# Editing a minibinder against a sigma factor 70 region 4 protein

The target is an RNA polymerase sigma factor 70 region 4 type 2 domain-containing protein from Alphaproteobacteria.

Target sequence: MLSALNEFNVRPTDTFKITGSGGVVSIHKTKKDGRVESLRVRANGSFQQATRFDPSQISIIERRELEVGMYASGLSQAEIADLLGISQATVSLDLRKAKKR

Starting binder sequence: DLSNLSFSIPISFNADDLDEEEEKLYQEFVKLLVEGLLQLMDNVEKGKSKKVVRSVKLEDEDLTIKIEVDDDGKLKISVRPPFGELTIKAKVN

All structures and binding outcomes here are computed predictions, with no measured affinities behind them.

1. The predicted outcome of changing glutamine 27 to tyrosine is no real change in binding. In the binder's first helix, Gln27 only grazes target Asn9 and Val10. The longer tyrosine lies against target Asn6 and hydrogen bonds to it, but this brings no evident advantage. The starting design remains the parent, the design on which each variant is built and against which it is judged.

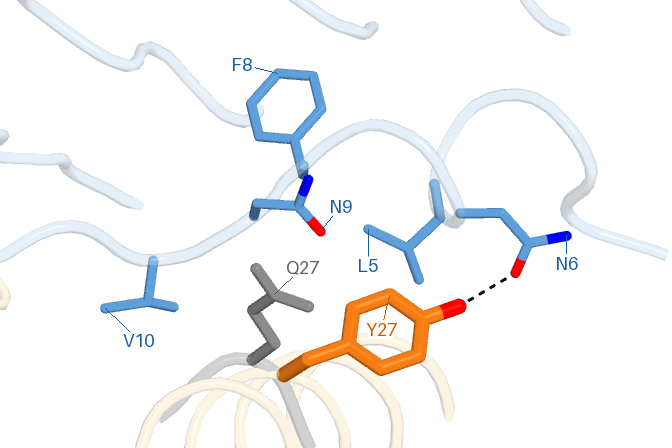
Glutamine 27 to tyrosine near target Asn6, Asn9 and Val10, with the old side chain gray, the new one orange and target residues blue. Dashes in these pictures mark polar contacts in a single prediction; only those that persist from model to model count as bonds in the text.

2. Changing phenylalanine 13 to arginine likely leaves complex formation unaffected. From a binder loop, Phe13 rests against target Pro12 and Phe16, whereas arginine only brushes Pro12. Elsewhere, binder Tyr26 gains contact with target Arg11, and binder Ile11 loses its packing against target Ile18. The ring appears dispensable, and the parent stays.

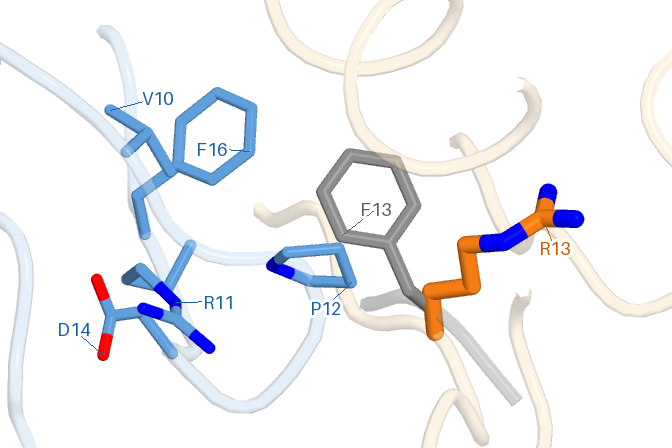
Phenylalanine 13 to arginine, with target Arg11, Pro12 and Phe16.

3. Grafting leucine 5 to threonine, glutamine 27 to serine and glutamate 35 to phenylalanine onto the parent loosens its predicted grip. The original contacts are all light: binder Leu5 with target Gly20 to Gly22, Gln27 with target Asn9 and Val10, and Glu35 with target Leu5. The variant has no reliable pose and is dropped. Such faint contacts do not explain the loss.

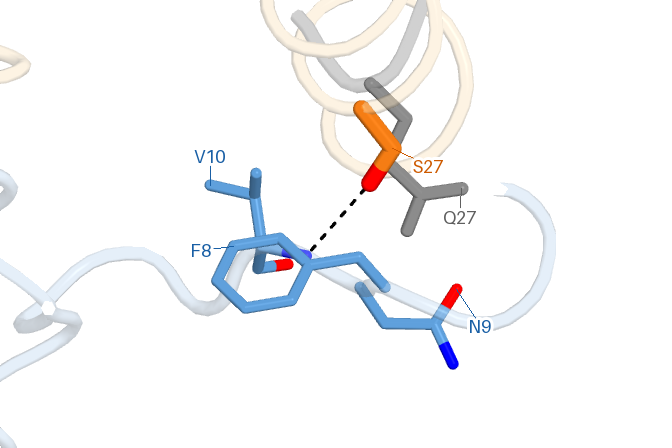
Glutamine 27 to serine, with target Phe8, Asn9 and Val10.

4. Together, leucine 33 to isoleucine, leucine 38 to phenylalanine and aspartate 42 to lysine push predicted binding downward. In the parent's helix, Leu33 meets target Ile18, Asp42 skims target Ala43, and Leu38 nestles among target Leu2, Val25, Val41, Arg42 and Ala43. The variant cannot be placed with confidence and is set aside. A ring at 38 may crowd that patch, or lysine may be repelled by target Arg42, but the effects cannot be separated.

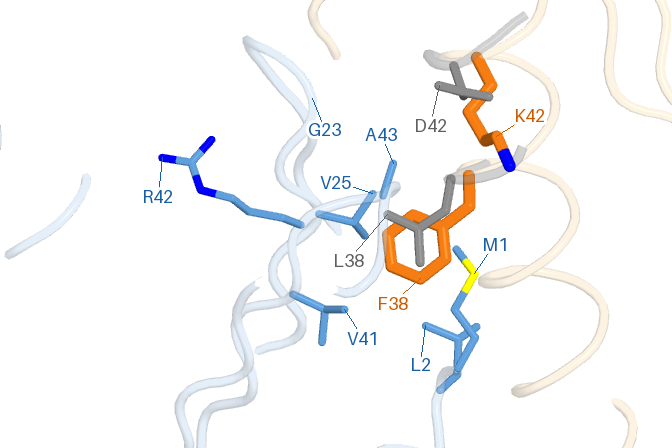
Leucine 38 to phenylalanine and aspartate 42 to lysine, with target Leu2, Val25, Val41, Arg42 and Ala43.

5. After methionine 41 to lysine, predicted binding is tentatively reduced. Met41 reaches from the binder helix across target Gly20, Ser21, Gly23 and Val24, where one strand turns into the next. Lysine is similarly long and flexible, but its charge is probably costly to bury against this uncharged surface. The variant's pose is uncertain, and methionine stays.

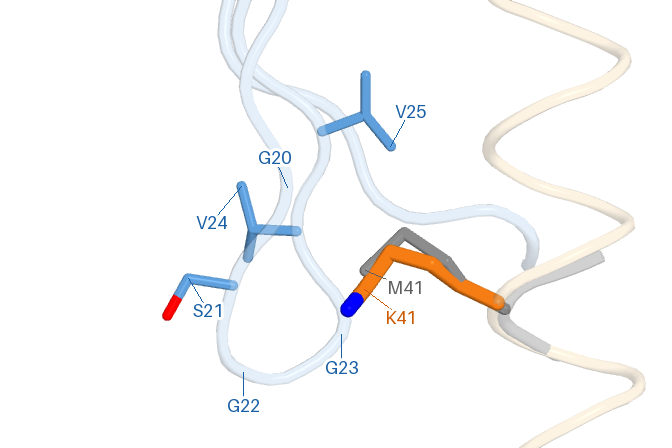
Methionine 41 to lysine, with the target stretch from Gly20 to Val25.

6. From what the model says, phenylalanine 7 to glutamine likely diminishes binding, and by a large margin. Phe7, in the binder's first strand, covers target Ile18, Thr19 and Gly20 and makes a backbone hydrogen bond with Gly20. Glutamine could make the same backbone bond, so the missing nonpolar ring is the likelier cause. No dependable pose emerges, and the edit is discarded.

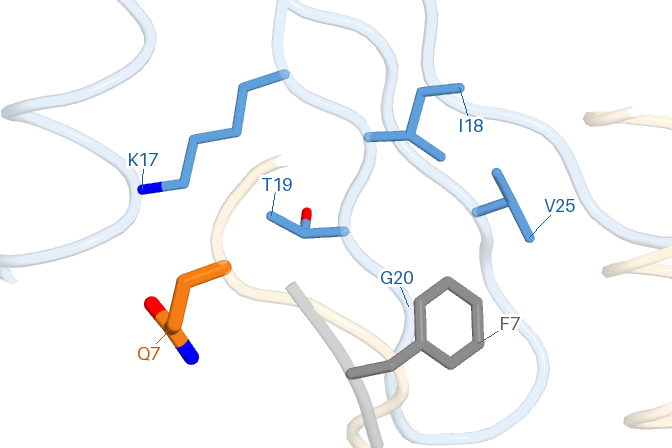
Phenylalanine 7 to glutamine, laid onto the parent's pose beside target Ile18, Thr19 and Gly20.

7. The computed outcome of glutamine 27 to leucine, glutamate 35 to lysine and leucine 37 to valine is a loss of binding. These helix positions make only glancing contacts in the parent, Leu37 with target Ile18 and Val25. The variant's placement is unresolved, and the original contacts single out no cause. The parent is kept.

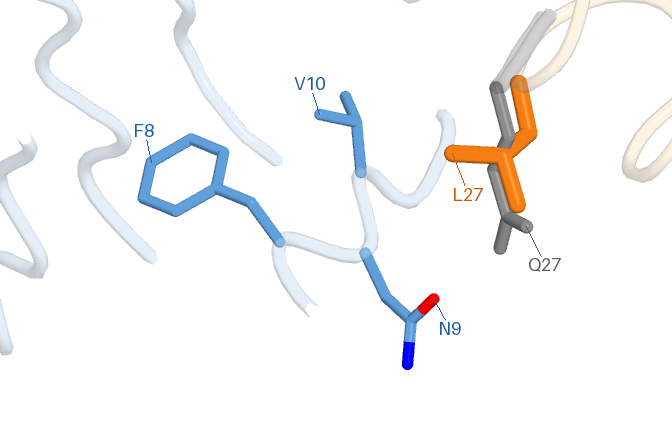
Glutamine 27 to leucine, with target Phe8, Asn9 and Val10.

8. Combining phenylalanine 13 to glutamine, glutamine 27 to methionine and leucine 37 to tyrosine likely disfavors complex formation. The ring beside target Pro12 and Phe16 is removed, although variant 2 tolerates its loss. A bulky tyrosine might fit poorly near target Ile18 and Val25, but without a trustworthy pose or a separate test this is conjecture. None of these edits is retained.

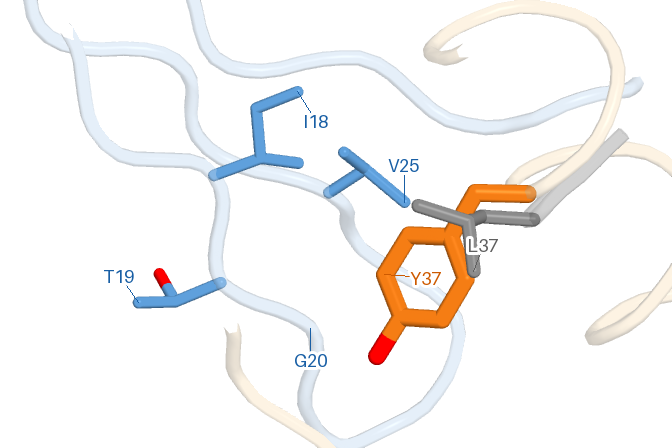
Leucine 37 to tyrosine, with target Ile18, Gly20 and Val25.

9. Introducing phenylalanine 7 to leucine loosens the parent's modelled grip. The pose is again uncertain, though the setback is smaller than with glutamine. Leucine keeps the hydrophobic character but lacks the broad, flat face that covers target Ile18 to Gly20. The two variants suggest that both shape and hydrophobicity matter here, and Phe7 stays.

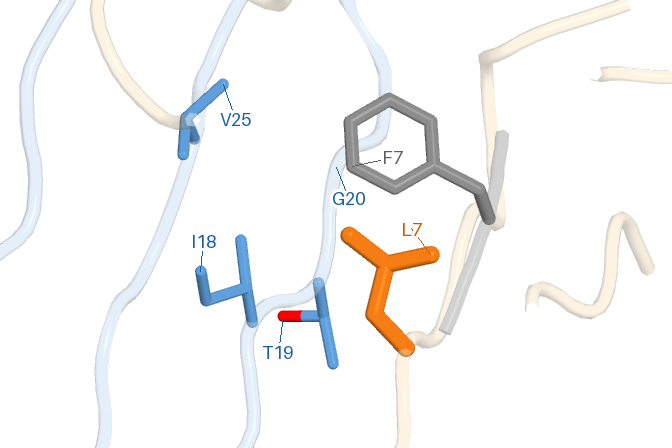
Phenylalanine 7 to leucine, laid onto the parent's pose beside target Ile18, Gly20 and Val25.

10. Isoleucine 9 to glutamate moves predicted binding essentially nowhere. Binder Ile9 pairs with target Ile18 through its backbone, whereas glutamate keeps no persistent contact. Binder Ile11 also loses its backbone bond to target Phe16 and its packing against Ile18, and Met41 leaves target Val24. New contacts of binder Tyr26 with target Arg11 and binder Leu37 with target Ile18 may compensate. The parent is unchanged.

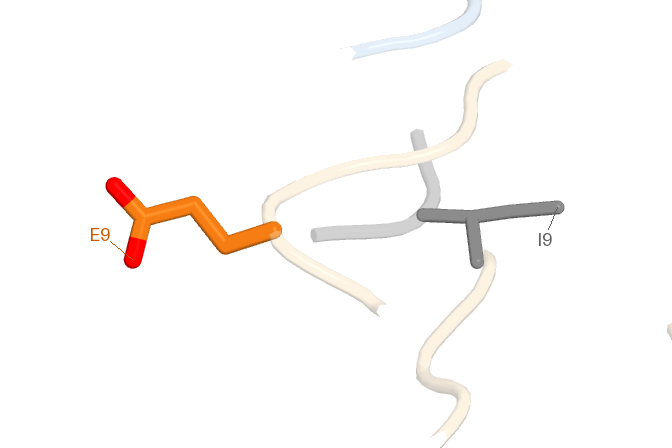
Isoleucine 9 to glutamate, with the parent laid onto the variant's pose and no target residue close enough to draw.

11. With leucine 5 to glutamine, leucine 33 to aspartate and methionine 41 to serine, predicted binding is sharply reduced. The variant finds no convincing pose and is dropped. Aspartate puts a charge where leucine meets hydrophobic target Ile18, and serine is probably too short to cover the turn around target Gly23. Either could contribute, as could the loss of binder Leu5's light contact with that turn.

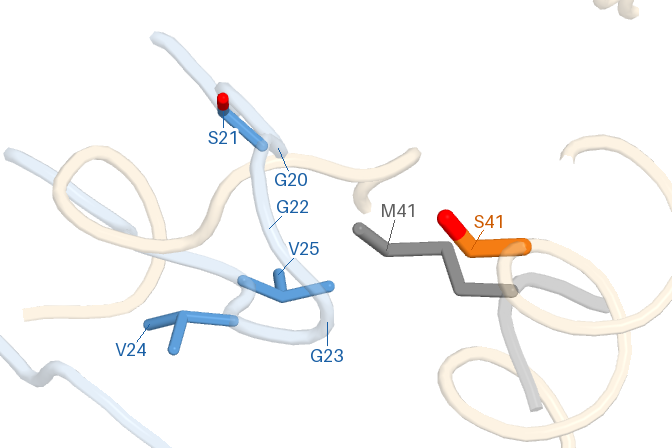
Methionine 41 to serine, laid onto the parent's pose beside target Gly20 to Val25.

12. According to the model, leucine 37 to methionine likely has no effect on binding. Leu37 lies just within reach of target Ile18 and Val25, and methionine makes no lasting contact. Binder Phe13 also loses target Phe16, and binder Met41 loses target Val24. This marginal position seems to accept another nonpolar side chain of similar size, and the parent stays.

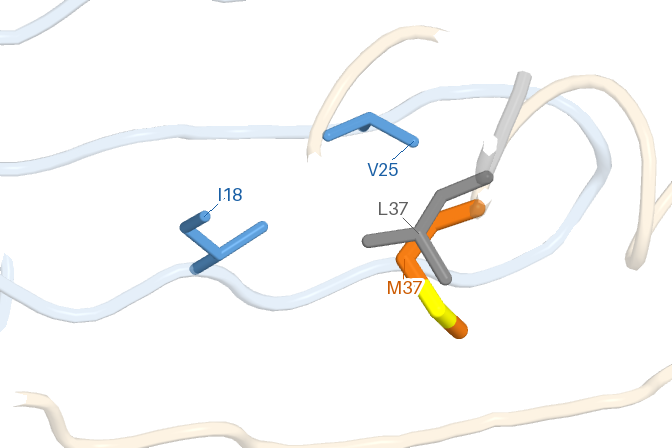
Leucine 37 to methionine, with target Ile18 and Val25.

13. The predicted outcome of valine 34 to phenylalanine is a large gain in binding. From the binder helix, Val34 reaches target Leu5 and Ile27. The ring keeps these partners and adds Leu2, Ile18, Val25, Ser26, Leu39 and Val41, apparently filling a hydrophobic pocket between the target's helix and strands that valine leaves partly empty. Binder Phe7, Gln27 and Leu37 settle against target Val25, Val10 and Ile18, respectively, while Leu38 loses target Arg42 and Met41 loses target Ser21 and Val24. This variant becomes the parent.

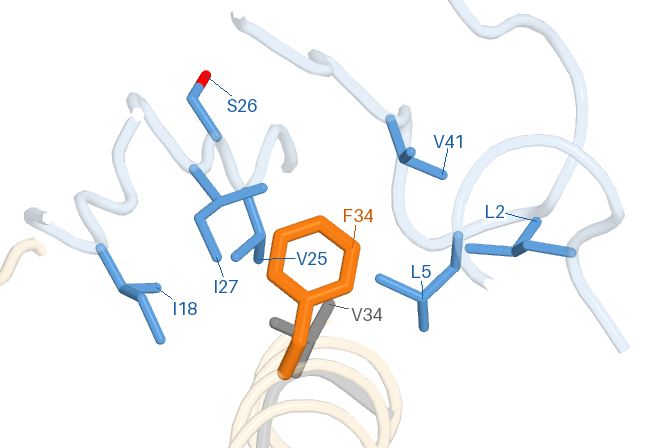
Valine 34 to phenylalanine, with target Leu2, Leu5, Ile18, Val25, Ile27 and Val41.

14. The combination of phenylalanine 7 to threonine, glutamate 23 to tryptophan and lysine 31 to glycine likely disfavors complex formation, and strongly. In the parent, Phe7 covers target Ile18 to Gly20 and Val25, Glu23 touches target Pro12, and Lys31 lies against target Leu5. Losing the ring fits the earlier results at position 7, but glycine may also weaken the helix, so no edit can be blamed alone. The variant has no secure pose and is discarded.

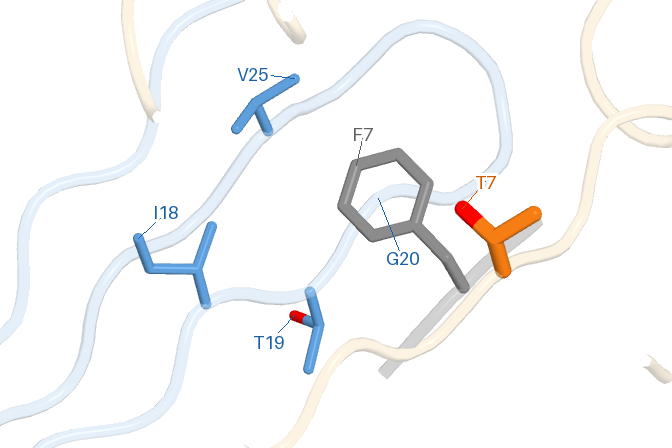
Phenylalanine 7 to threonine, with target Ile18, Thr19, Gly20 and Val25.

15. Grafting lysine 31 to glutamine onto the parent leaves its predicted grip unchanged. Glutamine preserves the contact with target Leu5 and adds a hydrogen bond to target Asn6, while binder Glu35 loses contact with that leucine. As in variant 1, a new bond to Asn6 brings no clear benefit, perhaps because water serves that side chain equally well. Lys31 stays.

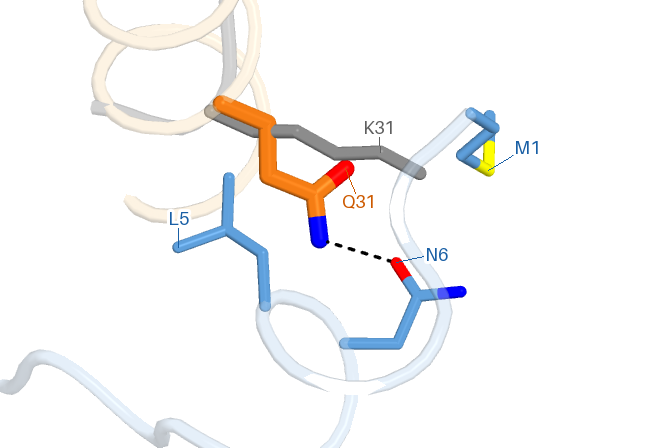
Lysine 31 to glutamine, with target Met1, Leu5 and Asn6.

16. Together, glutamine 27 to asparagine, leucine 33 to methionine and leucine 38 to isoleucine push predicted binding upward. Gln27 touches target Asn9 and Val10 and hydrogen bonds to the Val10 backbone. The shorter Asn27 bonds instead to the target Phe8 backbone and lies against Phe8 and Val10. Met33 has less contact with target Ile18 than leucine does, and Ile38 keeps target Val25, Val41 and Ala43.

   Binder Phe13 gains target Val10 and Met41 regains target Ser21, while binder Glu23, Val30 and Lys31 lose their packing against target Pro12, Val10 and Leu5, respectively. A better fit along the target loop is plausible, but no edit is tested alone. All three pass into the new parent.

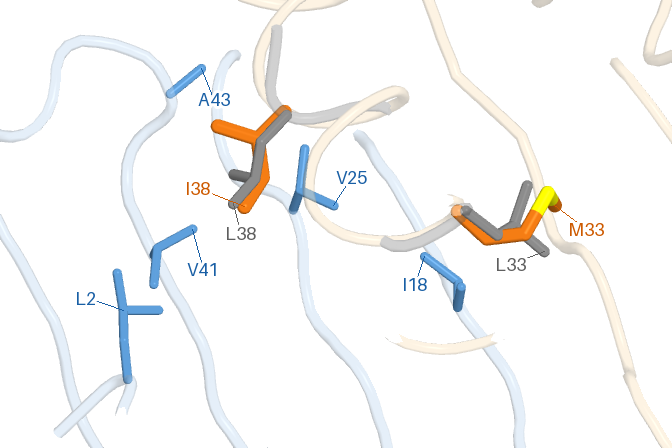
Leucine 38 to isoleucine and leucine 33 to methionine, with target Ile18, Val25, Val41 and Ala43.

17. After isoleucine 9 to valine, isoleucine 11 to valine and lysine 31 to glutamine, predicted binding is tentatively reduced. Both valines keep their backbone bonds to the target strand, but position 11 now leans on target Phe16 instead of Ile18. Gln31 trades lysine's hydrogen bond to target Asn6 for contact with target Met1 and Leu5. Among other shifts, binder Phe13 loses target Val10 and Phe16. Thinner hydrophobic coverage may be responsible, though the edits are not separated here. The parent stays.

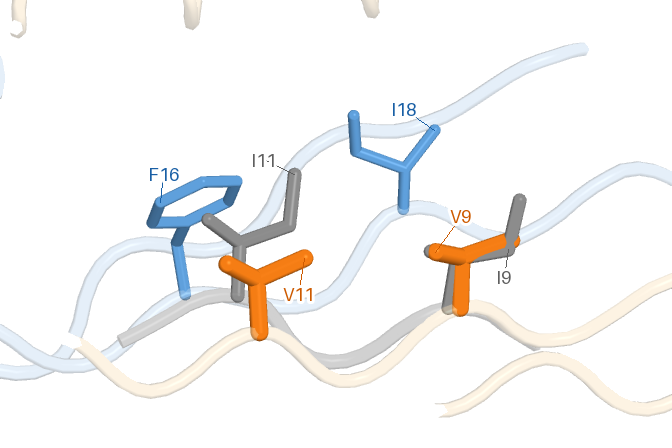
Isoleucine 11 to valine and isoleucine 9 to valine, with target Phe16 and Ile18.

Variant 16 is the best design overall, carrying Asn27, Met33, Phe34 and Ile38. It has a confidently modelled interface and is predicted to bind far better than the starting design.

Final binder sequence: DLSNLSFSIPISFNADDLDEEEEKLYNEFVKLMFEGLIQLMDNVEKGKSKKVVRSVKLEDEDLTIKIEVDDDGKLKISVRPPFGELTIKAKVN

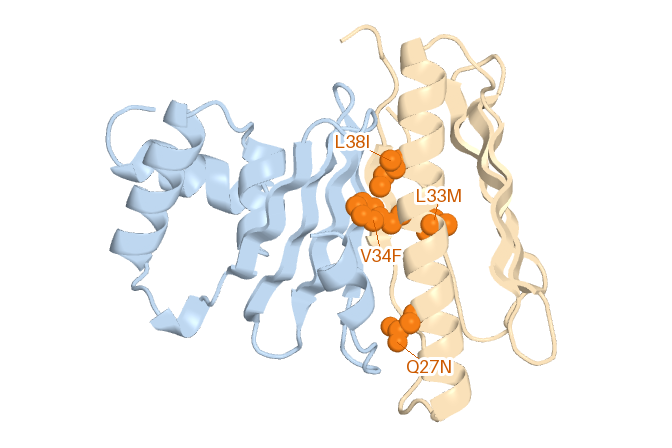
The final complex, with the target pale blue, the binder pale orange and the side chains that differ from the start as orange spheres.

The predictions favor a binder that pairs a strand with the target's Phe16 to Gly20 strand, through backbone bonds from positions 7, 9 and 11, and lays a helix over the neighboring hydrophobic surface. The clearest preferences are for phenylalanine at binder position 34, filling the pocket lined by target Leu2, Leu5, Ile18, Val25, Ile27, Leu39 and Val41, and at position 7, covering target Ile18 to Gly20. Position 41 appears to want a long, uncharged side chain such as methionine over the target's turn.

With less certainty, the predictions favor a branched aliphatic residue at 38, beside target Val25 and Val41, and asparagine at 27, against the target's Phe8 to Val10 loop. Salt bridges from binder Glu23 to target Arg11 and from binder Glu45 to target Arg42 flank the final interface, though neither is tested alone.

Positions 9, 13, 31 and 37 each tolerate a substitution, and added hydrogen bonds to target Asn6 offer little. The predictions argue against a smaller or polar residue at 7, a positive charge at 41 and, more tentatively, trimming the strand's isoleucines together.